Designing a nanobody against ATP synthase subunit delta

The binder covers a mostly helical surface of ATP synthase subunit delta from unclassified Pelagibacteraceae, where leucines, isoleucines and a valine lie among charged and polar side chains. All structures and binding changes here are a model's predictions, not observations.

Target, possibly one domain of the protein: MSNKIASKRYAVALFDTVQNEQLDALLADAQSLSGVISESAELDTLLKSPLTKNELKANILMKIVEGLSSQKILGGLVNTLKKNKRLNLFSSVLQEFQDVLFEKRGYQKAKVTTAHAIDEATKKNIQDLLHNQYGSKLNLEFQINKSLLGGMTVVIGSKMIDLSIANQVSKFTNNVKGDI

Starting nanobody: QVQLQESGGGLVQAGGSLRLSCAASERPSSIGFMGWFRQGPGKEREFAAAIDLDRGTAYYADSVKGRFTISRDNDKNTVYLQMNSLKPDDTAVYYCAAFAIPVQRPSGTISIHFYWGQGTQVTVSS

The predicted pose of the binder on its target:
């Protein structure tokens, strides 16, 4: 079973067991933990290494979550992953949980694919454009596909919006043909 | 800001013993774990032993369990690694490590710090 599929299953189970009034605090804690773990190369390596004892990984994670509002919920997740020897998935489970929560709250995932990396100012402009045009209930995910000629594509649900150079040329051609 | 100073390395015959020490230069109350990683010639750095400074629980890699004992002296901010029944495969640079977990954040967020010592050489001759 792939790590993504397993992480999704843990995330769905987590969502199903958590009360509605606790979800916002858990979301904030999940975002904070995901950021901290990804920014600490030492912690990330320690958690992913098969040479690190499972019990040590669990104890470290327990100490980290003890300072958080959702410590009981997150501690339960740590214990579940410890029992199943899946503690290397902790960060990815928290990421999948965020996706599950946004989906359940009526957000659609908007996959924004660009040919090259884009800066934070450009990401903000794309977010504002998409929120203005398609509503504020979009959860944006940015990714890179070097096969694009330029511009970007946006996938919202099953709908694709192609803002690539090829689409811009086609749009200009159609406008010229429509003007008579 | 936290500095870790290892001592006690050296040359020893197989079957012999060494005791490593690691002292922390500043003791923030937030250090939750201290321990030892090691790196043998041409190998990746690997976990050897760690101790939970609050609870005293010790953790060992399978390769050293039963031969190595980790202990703490919280008054001196020092951990010790007693290495018995040493084998040539134990030859490595031993790095002290400390994992600090902050106890006070105004935003309710955490910050995490991992500190390394400079390492001490342990050589086990046949």
């Amino acid at each position: 079973m792939s790590n993504k599929i397993a992480s999704k299953r843990y995330a769905v189970a987590l969502f199903d067991t958590v009360q509605n009034e606790q979800l916002d605090a858990l979301l904030a804690d999940a975002q904070s933990l995901s950021g901290v773990i990804s920014e600490s190369a030492e912690l990330d390596t320690l958690l992913k290494s098969p040479l690190t004892k499972n019990e040590l990984k669990a104890n470290i994670l327990m100490k980290i979550v003890e300072g958080l509002s959702s410590q009981k919920i997150l501690g339960g997740l740590v214990n579940t992953l410890k029992k199943n020897k899946r503690l290397n998935l902790f960060s990815s489970v928290l990421q999948e949980f965020q996706d599950v929560l946004f989906e359940k709250r009526g957000y659609q995932k908007a996959k924004v694919t660009t040919a090259h990396a884009i800066d934070e100012a450009t990401k903000k402009n794309i977010q504002d454009l998409l929120h203005n045009q398609y509503g504020s209930k979009l959860n944006l995910e940015f990714q890179i596909n070097k096969s694009l000629l330029g511009g970007m594509t946006v996938v919202i649900g099953s709908k694709m919006i192609d803002l690539s150079i090829a689409n811009q040329v086609s749009k200009f051609t159609n406008n010229v043909k429509g003007d008579i | 800001q936290v500095q870790l100073q290892e001592s006690g390395g050296g040359l020893v015959q197989a079957g012999g013993s060494l005791r490593l020490s690691c002292a922390a230069s500043e003791r923030p109350s937030s250090i939750g774990f201290m321990g030892w990683f090691r790196q043998g010639p041409g190998k990746e750095r690997e976990f050897a032993a760690a101790i939970d400074l609050d609870r005293g629980t010790a953790y060992y890699a399978d390769s050293v369990k039963g031969r190595f004992t980790i202990s703490r002296d919280n008054d001196k901010n020092t951990v010790y690694l007693q290495m018995n029944s040493l084998k040539p495969d134990d030859t490595a640079v031993y790095y002290c490590a400390a994992f600090a977990i902050p106890v006070q954040r105004p935003s309710g967020t955490i910050s995490i710090h991992f500190y390394w010592g400079q390492g001490t050489q342990v050589t086990v001759s046949s």

Numbering is sequential along each chain, not by an antibody scheme. Every substitution is in the binder, and each trial is made on and compared with the reference, the best design so far.

1. What happens with F to Q at position 33 (CDR1) and I to Y at position 112 (CDR3)? Result: predicted binding is far weaker. In the reference, F33 lies against target L56, N59, I60 and K63, and I112 against target V36, L43 and I64. The variant has no reliable pose. Either a polar amide or a bulky ring could spoil this largely nonpolar packing.

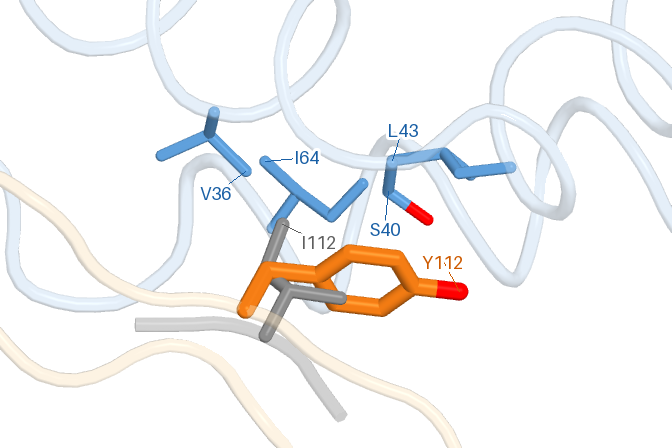
I to Y at position 112 near target V36, S40, L43 and I64, with the old side chain gray, the new one orange and target residues blue. In every panel, a dashed line is a polar contact in that particular model; the discussion ignores those that don't recur across predictions.

2. What about F to G at position 33 with G to S at position 108 (CDR3)? Result: the pair comes out far behind in the prediction. No dependable complex forms. G108 only grazes target L68, so removing the well-packed F33 ring is the likelier cause, though it is not tested alone.

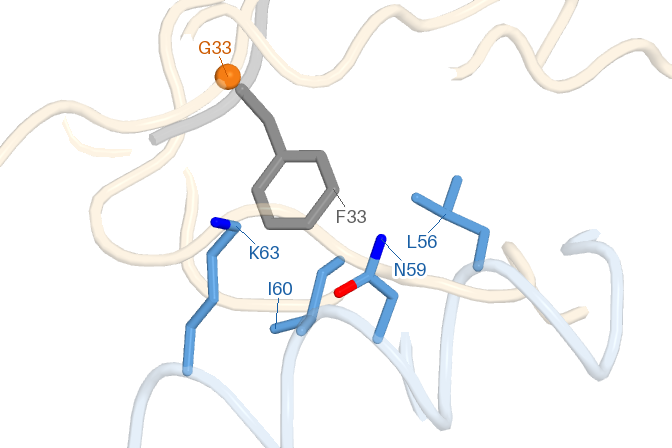
F to G at position 33, overlaid on the earlier pose, near target L56, N59, I60 and K63.

3. How does G to N at position 108 fare alone? Result: predicted binding is stronger, and this becomes the reference. Where glycine offers almost nothing, N108 hydrogen-bonds to target D29 and S69, makes a backbone hydrogen bond with target S32 and rests on target L68. Binder I110 also reaches target L33. An amide, both donor and acceptor, seems to suit this polar edge.

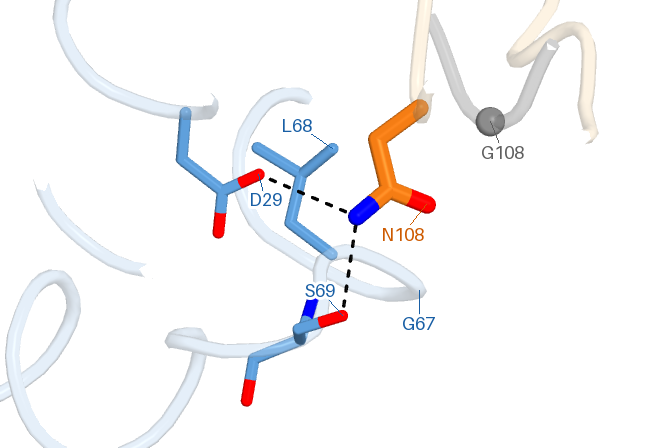
G to N at position 108 near target D29, G67, L68 and S69.

4. What follows from F to H at position 99 and I to E at position 110, both in CDR3? Result: the design falls far behind in the prediction. It cannot be placed with confidence. The reference sets F99 against target I60, and I110 against target L33, V36 and L68. Both substitutions bring polarity to greasy surfaces, and burying glutamate's charge may be especially costly.

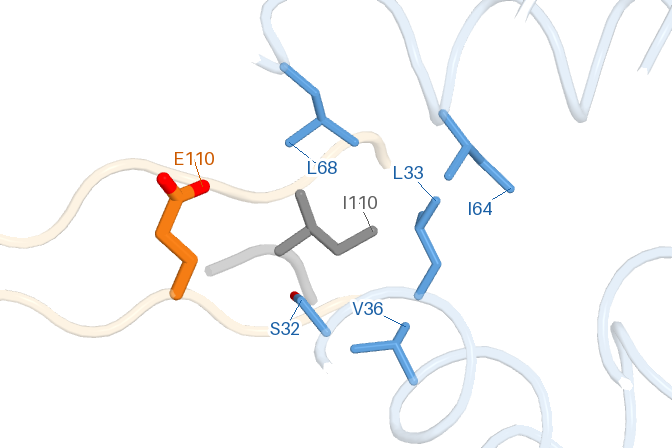
I to E at position 110, overlaid on the earlier pose, near target S32, L33, V36, I64 and L68.

5. Does S to I at position 111 (CDR3) matter? Result: predicted binding is much weaker. S111 only brushes target V36, yet the variant has no trustworthy pose. The contacts do not explain a loss this large.

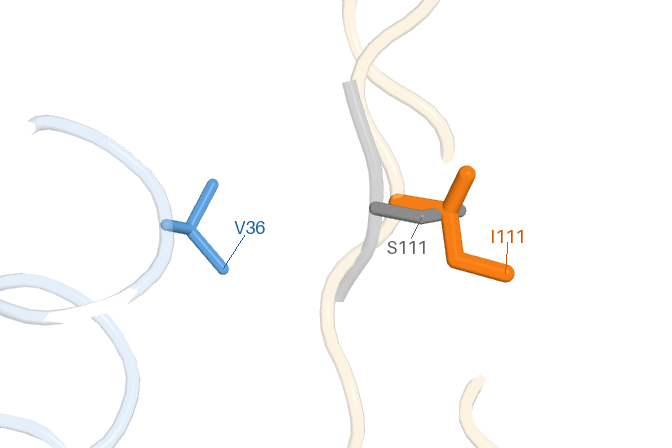
S to I at position 111 near target V36.

6. And R to Y at position 105 (CDR3) with S to P at position 111? Result: this comes out behind in the prediction. R105 hardly meets target G67, whereas Y105 lies on target G67 and L68 and hydrogen-bonds to the backbone of target I64. P111 makes no lasting contact. Binder F37 and I110 gain packing, but N108 loses target D29 and L68. The loop may shift at a net cost.

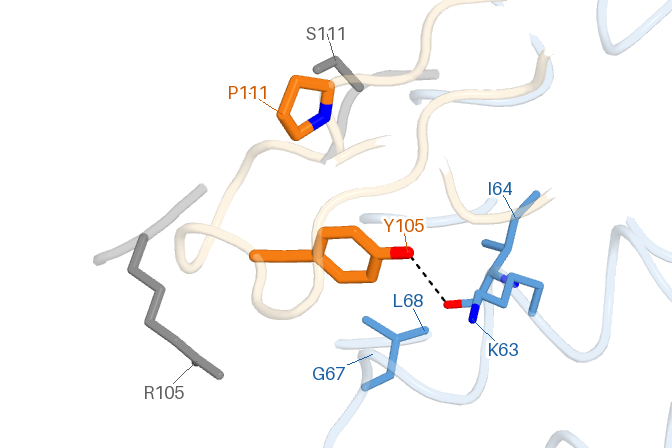
R to Y at position 105 and S to P at position 111, with the old binder overlaid on the new pose, near target K63, I64, G67 and L68.

7. What does D to S at position 52 (CDR2) do? Result: predicted binding weakens greatly. D52 hydrogen-bonds to target N59 and forms a salt bridge with target K63. Serine is shorter and uncharged, and no convincing pose remains, which suggests that the charge pair anchors this loop.

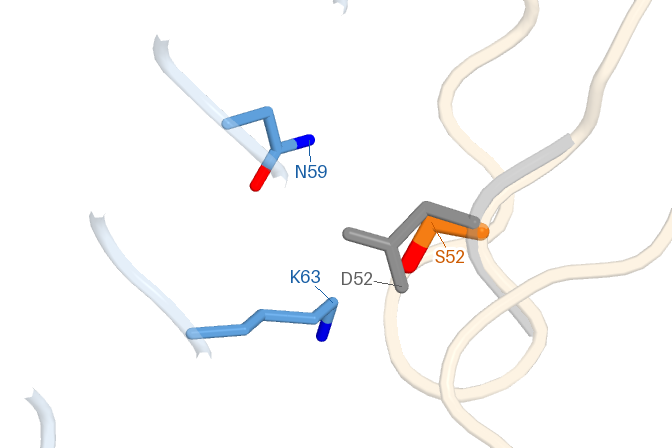
D to S at position 52, overlaid on the earlier pose, near target N59 and K63.

8. How about F to V at position 33 with D to E at position 54 (CDR2)? Result: the prediction is about level, so the reference stays. V33 keeps only target K63 among the ring's partners, E54 loses the salt bridge D54 makes to that lysine, and binder N108 loses its bond to target D29. Apparently neither the ring nor this second bridge is indispensable.

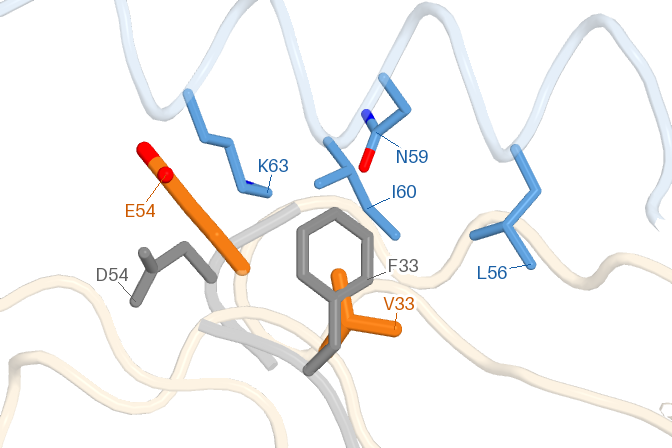
F to V at position 33 and D to E at position 54 near target L56, N59, I60 and K63.

9. What comes of G to K at position 32 (CDR1) and F to I at position 99? Result: the pair comes out ahead in the prediction and becomes the reference. K32 packs against target K63, which glycine scarcely reaches, perhaps using its hydrocarbon stem despite the like charges. I99 touches target I60 more lightly than F99 does, and binder V103 gains target G67. Neither substitution can be credited alone.

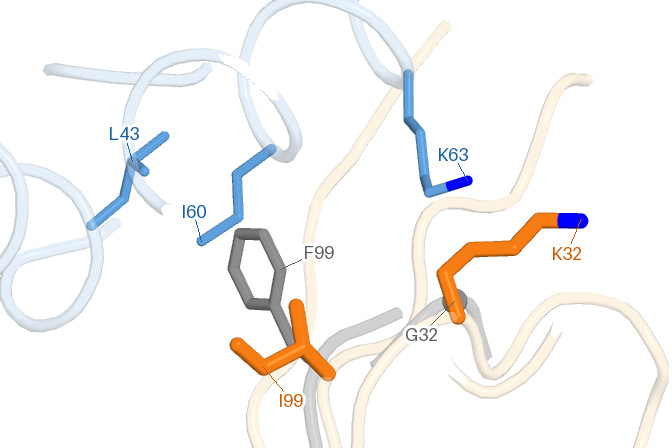
F to I at position 99 and G to K at position 32 near target L43, I60 and K63.

10. What of D to E at position 52 with S to Y at position 111? Result: predicted binding is essentially unchanged, and neither is kept. E52 holds the salt bridge to target K63 without the hydrogen bond to target N59, while binder K32 and V103 lose their packing. Beside trial 7, this points to charge as the main need at 52. Y111 has no stable contact, and its tolerance argues against bulk alone explaining trial 5.

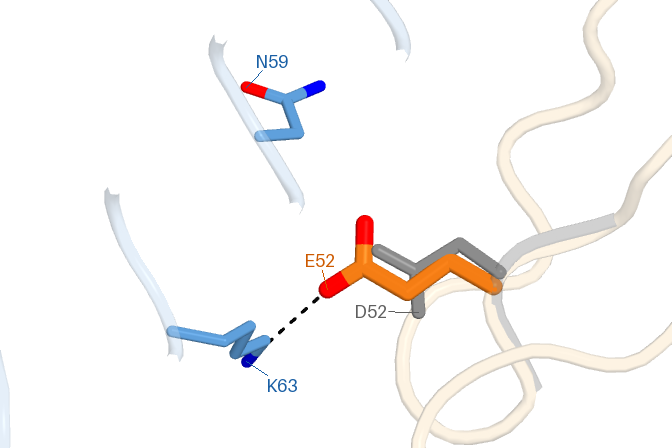
D to E at position 52 near target N59 and K63.

11. Where do Y to W at position 59 (CDR2) and I to Q at position 99 lead? Result: the variant lands far behind in the prediction. Its pose is uncertain. Binder Y59 rests on target E55 and L56 and hydrogen-bonds to target N59. Tryptophan is larger and lacks the hydroxyl, while glutamine is polar where I99 skims target I60. Either could be responsible.

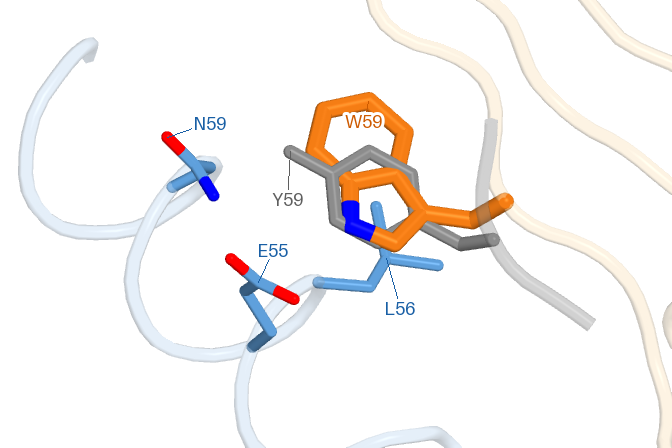
Y to W at position 59 near target E55, L56 and N59.

12. What about I to V at both positions 110 and 112? Result: predicted binding is stronger, giving a new reference. Position 110 trades target L33 and V36 for target I64, keeping target G67 and L68. Position 112 keeps target V36 and L43 and also gains target I64. Together, the smaller nonpolar side chains may let CDR3 settle more snugly.

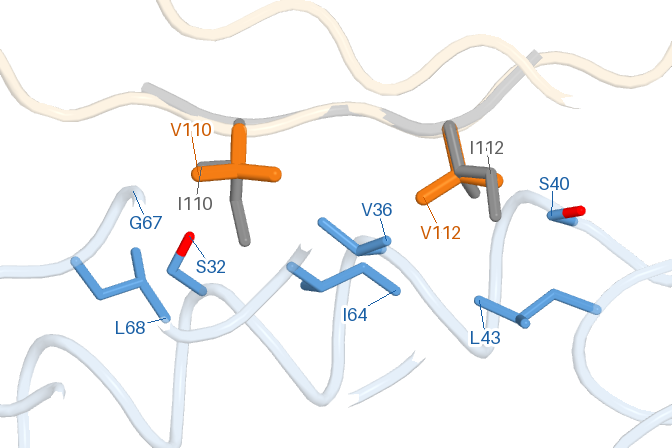
I to V at positions 110 and 112 near target S32, V36, S40, L43, I64, G67 and L68.

13. Do V to I at position 103 and T to S at position 109, both in CDR3, make a difference? Result: the prediction holds about even, and the reference stands. I103 sits on target G67 as valine does, and S109 grazes target S32 and L68, where threonine has no regular contact. Binder R55 gains a hydrogen bond to target N59 while V110 loses target G67, changes that may cancel.

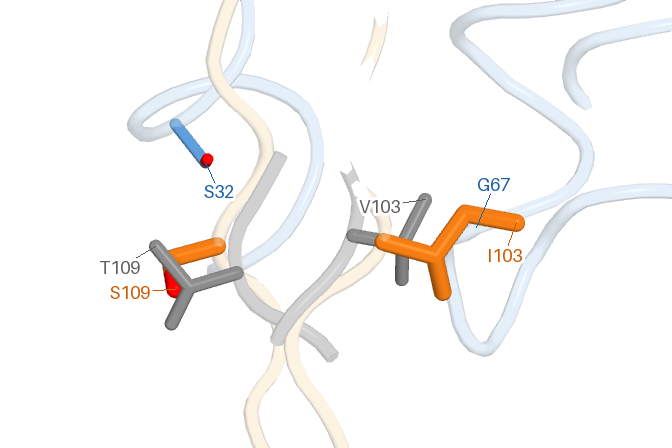
V to I at position 103 and T to S at position 109 near target S32 and G67.

14. How does Y to K at position 59 fare? Result: predicted binding is far weaker. No credible pose emerges, even though lysine might in principle pair with target E55. A flexible, charged chain probably cannot replace tyrosine's flat packing on target E55 and L56 and its hydrogen bond to target N59.

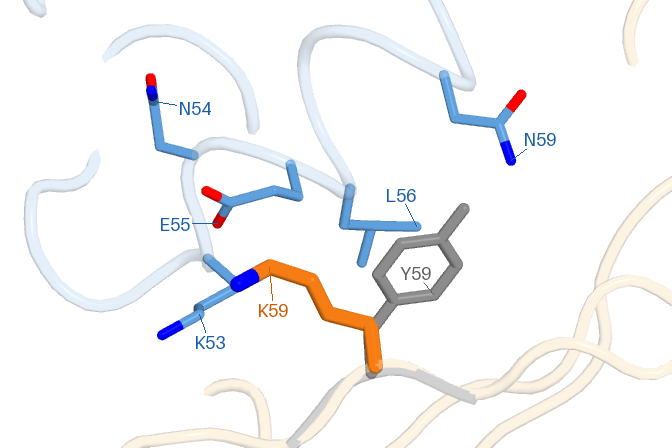
Y to K at position 59, overlaid on the earlier pose, near target K53, N54, E55, L56 and N59.

15. What happens with P to N at position 28 (CDR1) and H to K at position 113 (CDR3)? Result: predicted binding stays about the same, so neither is retained. Neither position holds the target before or after, which likely explains it. Binder D54 regains its salt bridge to target K63 and binder R55 moves off that like charge, without evident benefit.

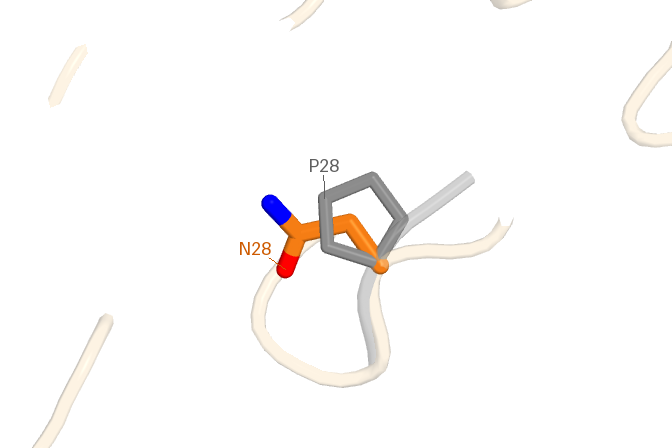
P to N at position 28, with no target residue close enough to draw.

16. And F to Q at position 33 with F to T at position 114 (CDR3)? Result: the pair comes out far behind in the prediction. The complex is no longer reliably placed. Smaller polar groups replace both F33, on the patch around target L56 and I60, and F114, on target E42, L43 and L46. Lost nonpolar packing is a plausible cause, at either site or both.

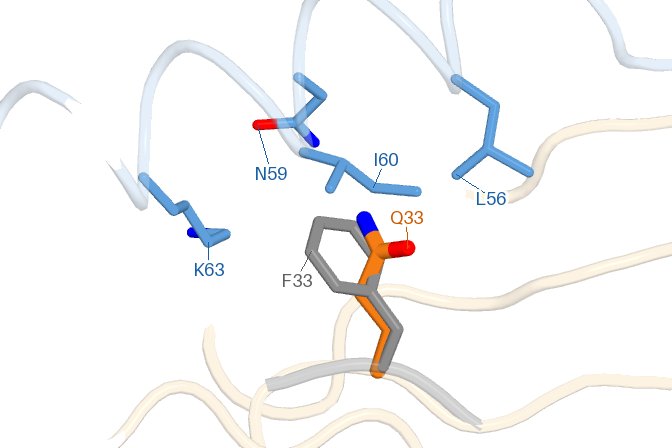
F to Q at position 33, overlaid on the earlier pose, near target L56, N59, I60 and K63.

The best design is the one from trial 12, carrying K32, I99, N108, V110 and V112. Its predicted binding is far stronger than the start's, and its interface is modelled with confidence.

Final nanobody: QVQLQESGGGLVQAGGSLRLSCAASERPSSIKFMGWFRQGPGKEREFAAAIDLDRGTAYYADSVKGRFTISRDNDKNTVYLQMNSLKPDDTAVYYCAAIAIPVQRPSNTVSVHFYWGQGTQVTVSS

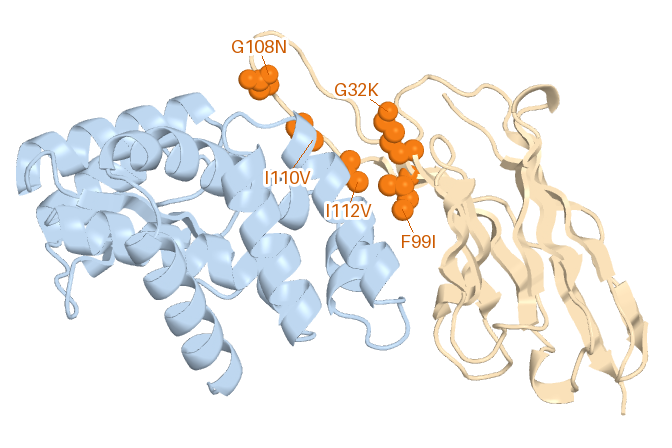
The whole final complex, with the target pale blue, the binder pale orange and side chains that differ from the start as orange spheres.

What does this target want? The predictions favor an acidic side chain at binder position 52 facing target K63, tyrosine at binder 59 over target E55, L56 and N59, and asparagine at binder 108 within hydrogen-bonding reach of target S69. They favor nonpolar side chains at binder 33, 99, 110, 112 and 114: phenylalanine or perhaps valine at 33, paired valines near target I64 at 110 and 112, and the original phenylalanine at 114. Lysine at 32 is favored together with isoleucine at 99.

They argue against serine at 52, lysine at 59 and isoleucine at 111, each costly alone. Polar replacements at the nonpolar positions, and glycine at 33, also look best avoided, although that evidence comes only from paired substitutions.